The surface this antibody Fv covered ran from the target's extended N-terminal segment across its helices and connecting loops to a small patch of strand. The target was a flagellar operon protein from Bacteriovoracales.

Target sequence: MERVTHQLTISKHAKKRLLERQIHFSENDYSRLNEAAHKLKLKGVKESLVITDDAAFILDIDRYCLITAVNKDELSDNIFTKIDATMIL

Starting design: VH: QVQLVQSGAEVKKPGSSVKVSCKASGGIFSGFPIHWVRQAPGQGLEWMGEILPSRGDTDYNQRFKGRVTITADESTSTAYMELSSLRSEDTAVYYCARLYVAGSEGPIDIWGQGTLVTVSS VL: DIVMTQTPLSLSVTPGQPASISCRSSQSVVNDYDDNMLHWYLQKPGQSPQLLIYEADDRFSGVPDRFSGSGSGTDFTLKISRVEAEDVGVYYCMQNLYLPLTFGQGTKLEIK

Modelled complex:
């Protein structure tokens, strides 16, 4: 029995971070991340950093889940480990 | 706000096929799955399958044994569900839907108005 | 397939009285991030289904606070603290962790 993989799940942690960090996350952003996750899944990526104009998102591709988000302003000060791929949107 | 508008009711003979359309208006089509759910008269909800329009990737409920085909046309923001080899048991209301998706201001859940398909001799 | 079992299958409730509906899944519907992928829908007579509660216990926008959800893993409950006439319809639980997506059989709520 297979997991649902056409619909990106947003974890409770990620929902909290979006609110706390005032990251705008529109229907368009969801749609673009969902498409990105599909592309990354096809390439065998397990965990990805996806960068938009406003923010960076960490996706668990195996579980099809958005794990967390950070503001674009904070990106240069962050260290990301265990990321298999980075996609810039 | 996104709306899902479906094609009108149909009356079909056993052995024929039906193709129901589902047009998304007022929003984003490509990166959101479209699901198809049917409901026979007086019965519960039965998931038939889904499509992710941007890739054309589909999942089907194996209960239908290849009788269902789901497609999407991004240029018209329209999804289609075709059910072949119709039987009287396929008489139902067919819904397209965006089933629960988390969004920026809470969840998104949107259903079409439903399409009655009647299969009778 | 994950079987979603609702109890009871019908309720007849005097207005102002509470109602409670149970949903049990044949397997856990908790994802690897502790999210319960269990949702509650209401289908009012002649209408399409509408989301009431998502992820077990979060109310959808515009849903009155007399509706609440609880539970985790395999056992979930929808409660209506005081039933009103507009609550008439069929209530469904639904899981979206595994394919195929599955609904409970439905619980018909009527006003007595």

Nothing here was measured: the structures were predicted, and each outcome came from comparing how the modelled interfaces were rated. Each design made one edit to the running best. Binder residues are marked HC (heavy chain) or LC (light chain), and unmarked residues belong to the target. Numbering is sequential along each chain and follows no antibody scheme.

HC F32Q, in CDR-H1, left predicted binding essentially unchanged. The phenylalanine had rested against E27, Y30 and S31 on a target helix, whereas glutamine kept only the contact with Y30. The ring's wider coverage therefore seemed dispensable, and the starting design remained the running best.

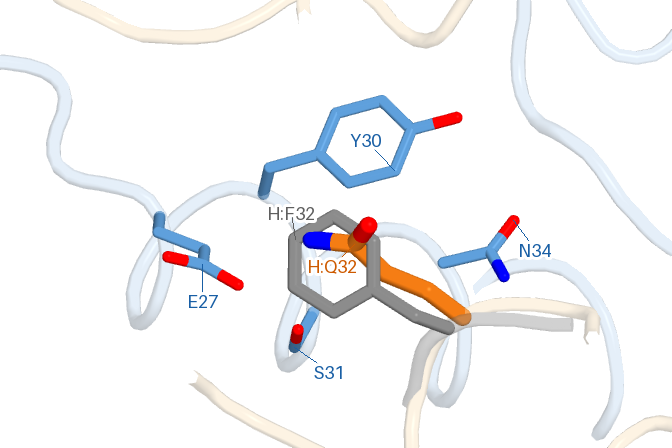
HC F32Q, with the old side chain in gray, the new one in orange and target residues E27, Y30, S31 and N34 in blue. Throughout, dashed lines are the polar contacts of just the one model drawn; some don't hold up in repeat predictions, and the text doesn't count them.

In CDR-H3, HC V101L brought neither a predicted gain nor a loss. Valine had touched Q7 and Y30, and the longer leucine met Y30 alone. Either aliphatic side chain apparently served beside that ring, and the edit was not kept.

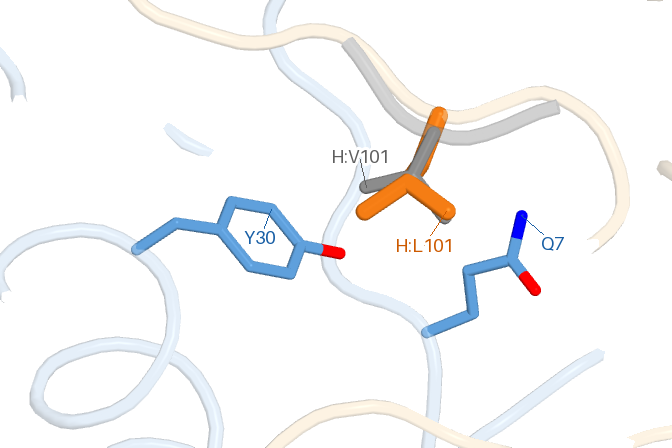
HC V101L beside target residues Q7 and Y30.

With HC S104T, further along CDR-H3, predicted binding improved. Serine had hydrogen-bonded to the backbone of F25, in a target loop. Threonine made a backbone-to-backbone hydrogen bond with F25 and also lay against F25 and S26. Its extra methyl group adds surface and its branching restricts the backbone, which may have helped the two loops fit together. This design became the running best.

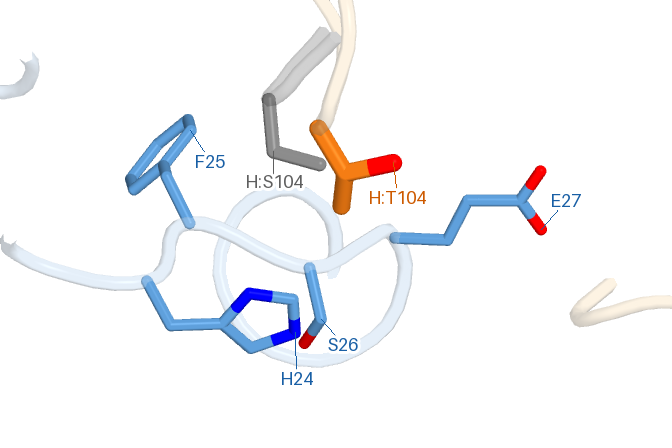
HC S104T alongside H24, F25, S26 and E27 of the target.

LC L101M, in CDR-L3, reduced predicted binding. Leucine had only grazed V4, and methionine did no more than brush R3. The larger changes lay elsewhere: HC E50 gained a salt bridge with R3 and contact with T5, and HC D57 reached V4, but the backbone of HC G31 lost its hydrogen bonds to S31, N34 and E35. This suggested that the binder had shifted toward the N-terminal segment at the expense of the helix. Leucine stayed.

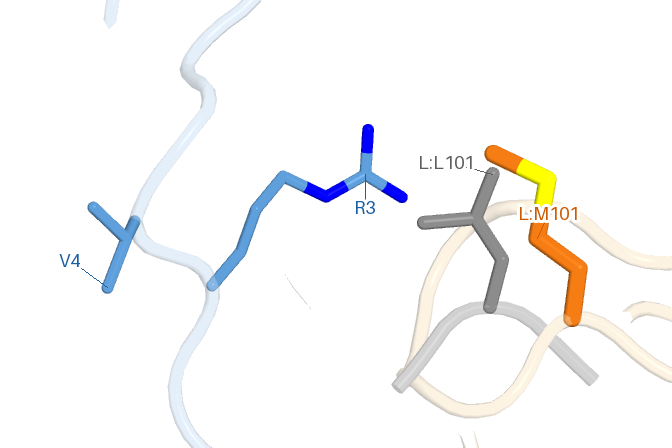
LC L101M near target residues R3 and V4.

Predicted binding held level with HC I28F in CDR-H1. Isoleucine and phenylalanine both sat against E27 and N28, so the larger ring found no new partner on this polar stretch of helix. The running best did not change.

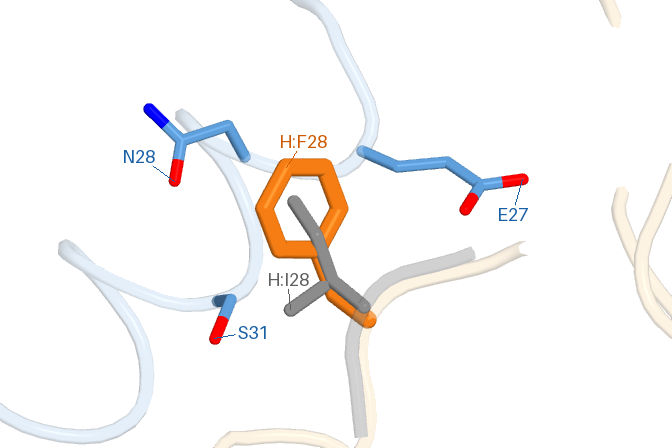
HC I28F with target residues E27, N28 and S31.

LC Y33D, in CDR-L1, caused a large predicted loss. Tyrosine had hydrogen-bonded to D60 while lying across D60, R63, C65 and I67. Aspartate replaced all of that with a salt bridge to R63. Elsewhere, LC D35 lost its hydrogen bond to the K12 backbone, and HC L52 lost contact with H6. A short acid probably could not cover this partly hydrophobic patch, and its charge may have been unwelcome near D60. The tyrosine was retained.

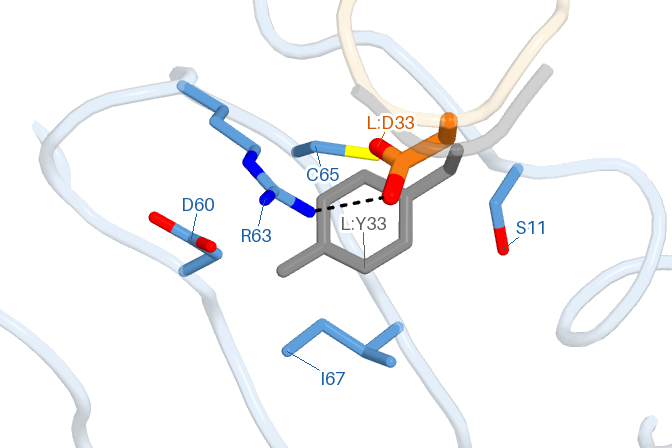
LC Y33D among target residues S11, D60, R63, C65 and I67.

Back in CDR-H1, HC F32K lowered predicted binding. Lysine kept the contact with Y30, gave up S31 and formed a salt bridge with E27, where the ring had simply rested. LC D57 also gained a salt bridge with K12, and LC Y98 a hydrogen bond to R3, so the contacts alone did not explain the loss. Because neutral glutamine had been tolerated here, one possibility was the cost of partly burying a charge. The edit was dropped.

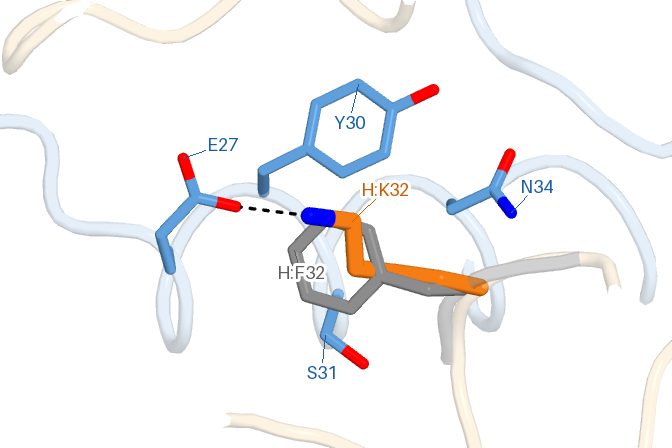
HC F32K next to E27, Y30, S31 and N34 of the target.

One position earlier, HC G31M gave a predicted loss. Glycine had used its backbone to hydrogen-bond with S31, N34 and E35. Methionine leaned on N34 and E35, but of those bonds it kept only the one to N34. HC S54 also lost its hold on E35, HC H35 lost its hydrogen bond to Q7, and HC D59 came close to the like-charged E2. New links from HC R55 to H38 and LC D57 to K12 apparently did not compensate, and glycine stayed.

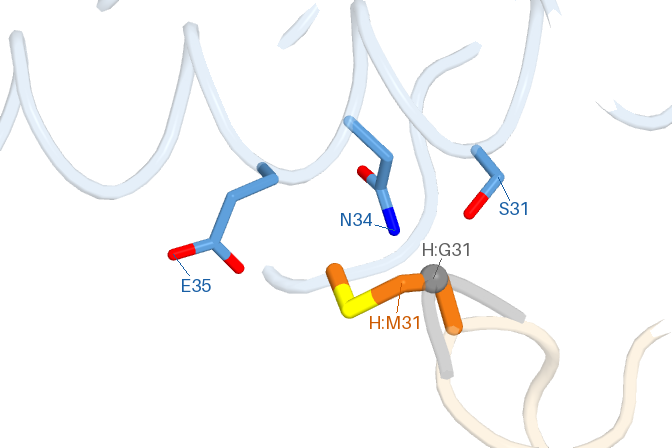
HC G31M with target residues S31, N34 and E35.

HC G31Y reduced predicted binding sharply. Tyrosine pressed against S31 and E35, and again only the backbone bond to N34 survived. In CDR-H2, the hydrogen bonds from HC E50 to H6 and HC S54 to E35 disappeared, as did the contact between HC L52 and H6. Together with the methionine result, this suggested that glycine let the loop approach the helix closely, while bulky side chains held it off and disturbed its neighbours. The running best stood.

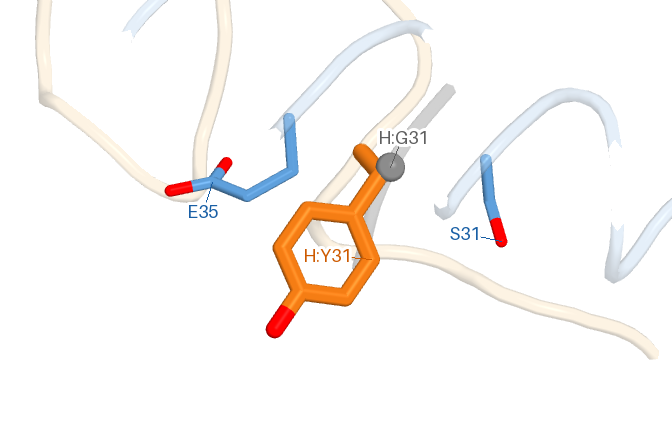
HC G31Y beside target residues S31 and E35.

HC R55F, in CDR-H2, produced a large predicted gain. Arginine had touched only H38, whereas phenylalanine spread along the helix face over E35, H38, K39 and L42. HC E105 also picked up contact with S26. The ring plausibly suited the surface offered by leucine, histidine and the carbon stems of the charged residues, and removing a positive charge near K39 may have helped too. The edit joined HC S104T in the running best.

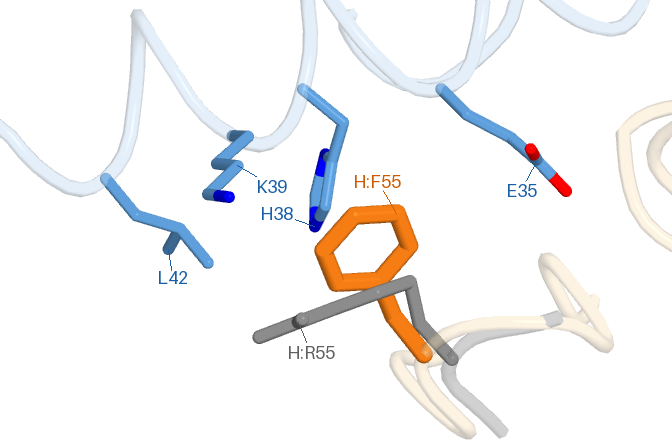
HC R55F with E35, H38, K39 and L42 of the target.

LC V30E made no appreciable difference to predicted binding. Neither valine nor glutamate kept a consistent contact with the target from this CDR-L1 position, which probably explained the indifference to a new charge. The edit was not carried forward.

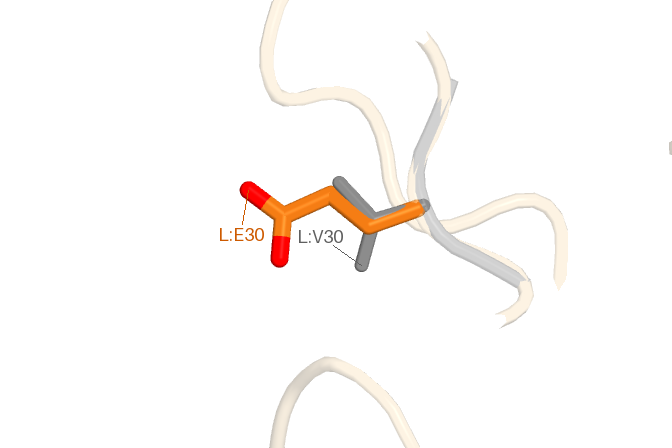
LC V30E, with no target residue near enough to be drawn.

Predicted binding was unchanged by LC L97I in CDR-L3. Both isomers lay against R3 and made a backbone-to-backbone hydrogen bond with V4, an interaction that needs no particular side chain. Elsewhere, LC E55 gained a salt bridge with K12, while HC D59 moved near the similarly acidic E2. The running best kept its leucine.

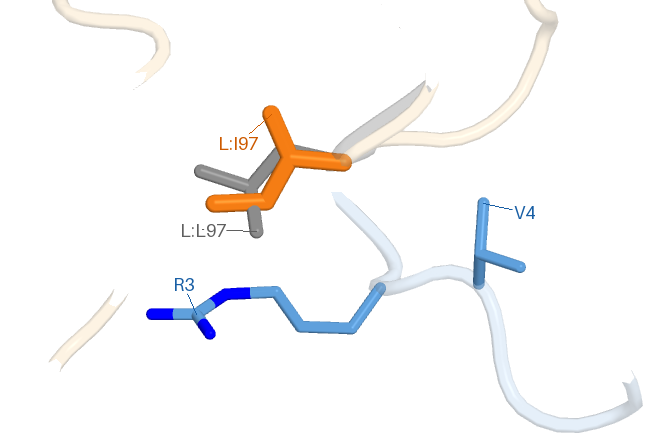
LC L97I alongside target residues R3 and V4.

LC D35Q, in CDR-L1, was neutral for predicted binding. Aspartate had touched S11 and hydrogen-bonded to the K12 backbone. Glutamine bonded to the I10 backbone instead and rested against S11 and K12. This looked like an even trade along the same target loop, and aspartate remained.

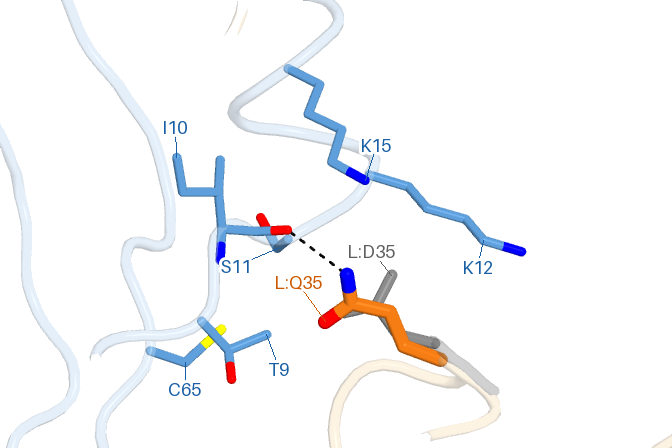
LC D35Q near target residues T9, I10, S11, K12, K15 and C65.

HC D57S, in CDR-H2, left predicted binding about where it was. Aspartate had both touched and hydrogen-bonded to H38. Serine preserved the hydrogen bond and made contact with H6, suggesting that a small polar group could do the job without a charge. The edit was not adopted.

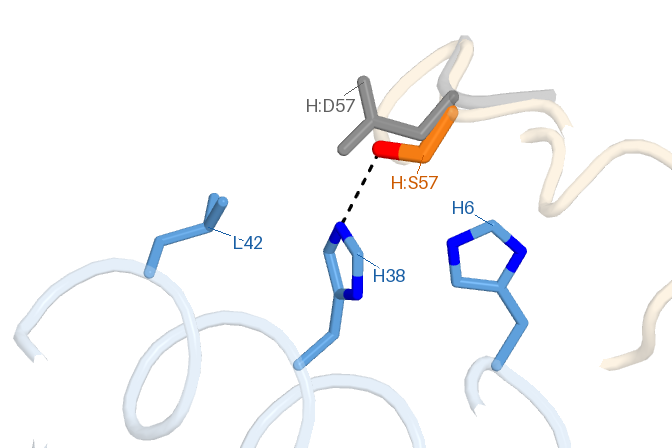
HC D57S with target residues H6, H38 and L42.

HC G103T, in CDR-H3, improved predicted binding. Glycine had made only glancing contact with I10 and F25. Threonine settled against S26, while HC E105 lost its own contact with that residue. This exchange did not obviously account for the gain, though replacing a flexible glycine may have steadied the loop next to HC T104. The edit was carried into the running best.

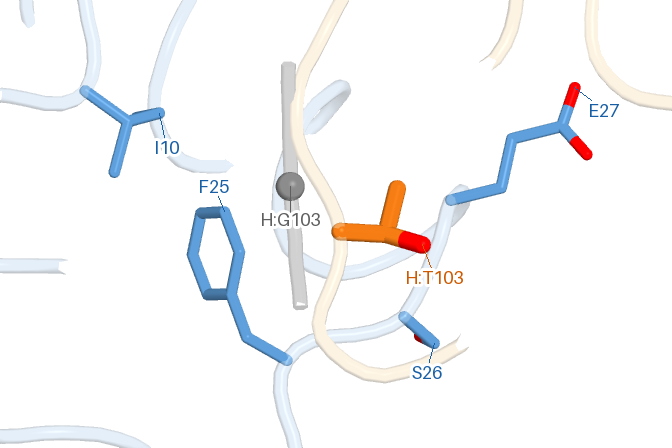
HC G103T among target residues I10, F25, S26 and E27.

The best design overall was HC R55F + HC G103T + HC S104T. Its predicted binding was greatly improved over the start, and its interface was modelled with confidence.

Final design: VH: QVQLVQSGAEVKKPGSSVKVSCKASGGIFSGFPIHWVRQAPGQGLEWMGEILPSFGDTDYNQRFKGRVTITADESTSTAYMELSSLRSEDTAVYYCARLYVATTEGPIDIWGQGTLVTVSS VL: DIVMTQTPLSLSVTPGQPASISCRSSQSVVNDYDDNMLHWYLQKPGQSPQLLIYEADDRFSGVPDRFSGSGSGTDFTLKISRVEAEDVGVYYCMQNLYLPLTFGQGTKLEIK

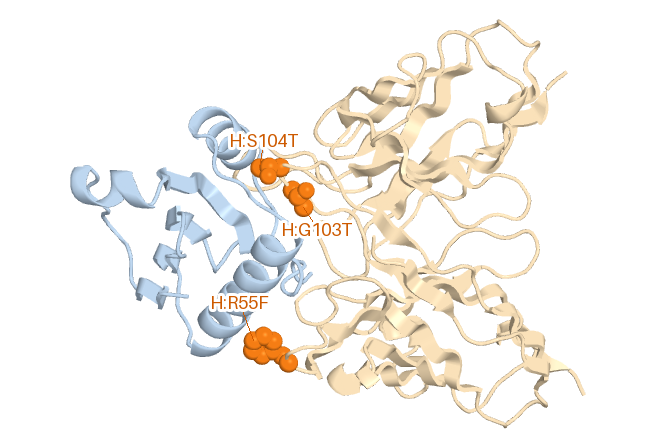
The whole final complex, with the target in pale blue, the binder in pale orange and the side chains of HC R55F + HC G103T + HC S104T as orange spheres.

For this target, the predictions favored aromatic rings on two patches: phenylalanine at HC 55 against the helix face around H38, K39 and L42, and tyrosine at LC 33 over C65 and I67, with a hydrogen bond to D60. They favored compact, branched threonines at HC 103 and HC 104 beside F25 and S26, and glycine at HC 31, whose backbone met the helix directly. Conservative swaps at HC 101 and LC 97, and polar ones at HC 57 and LC 35, were tolerated without a predicted gain. The changes to avoid were bulk at HC 31, a short acid at LC 33, lysine at HC 32 and methionine at LC 101. Several of those designs gained salt bridges and still lost predicted binding, so a new charge pair was a poor reason to disturb a close fit or existing backbone hydrogen bonds.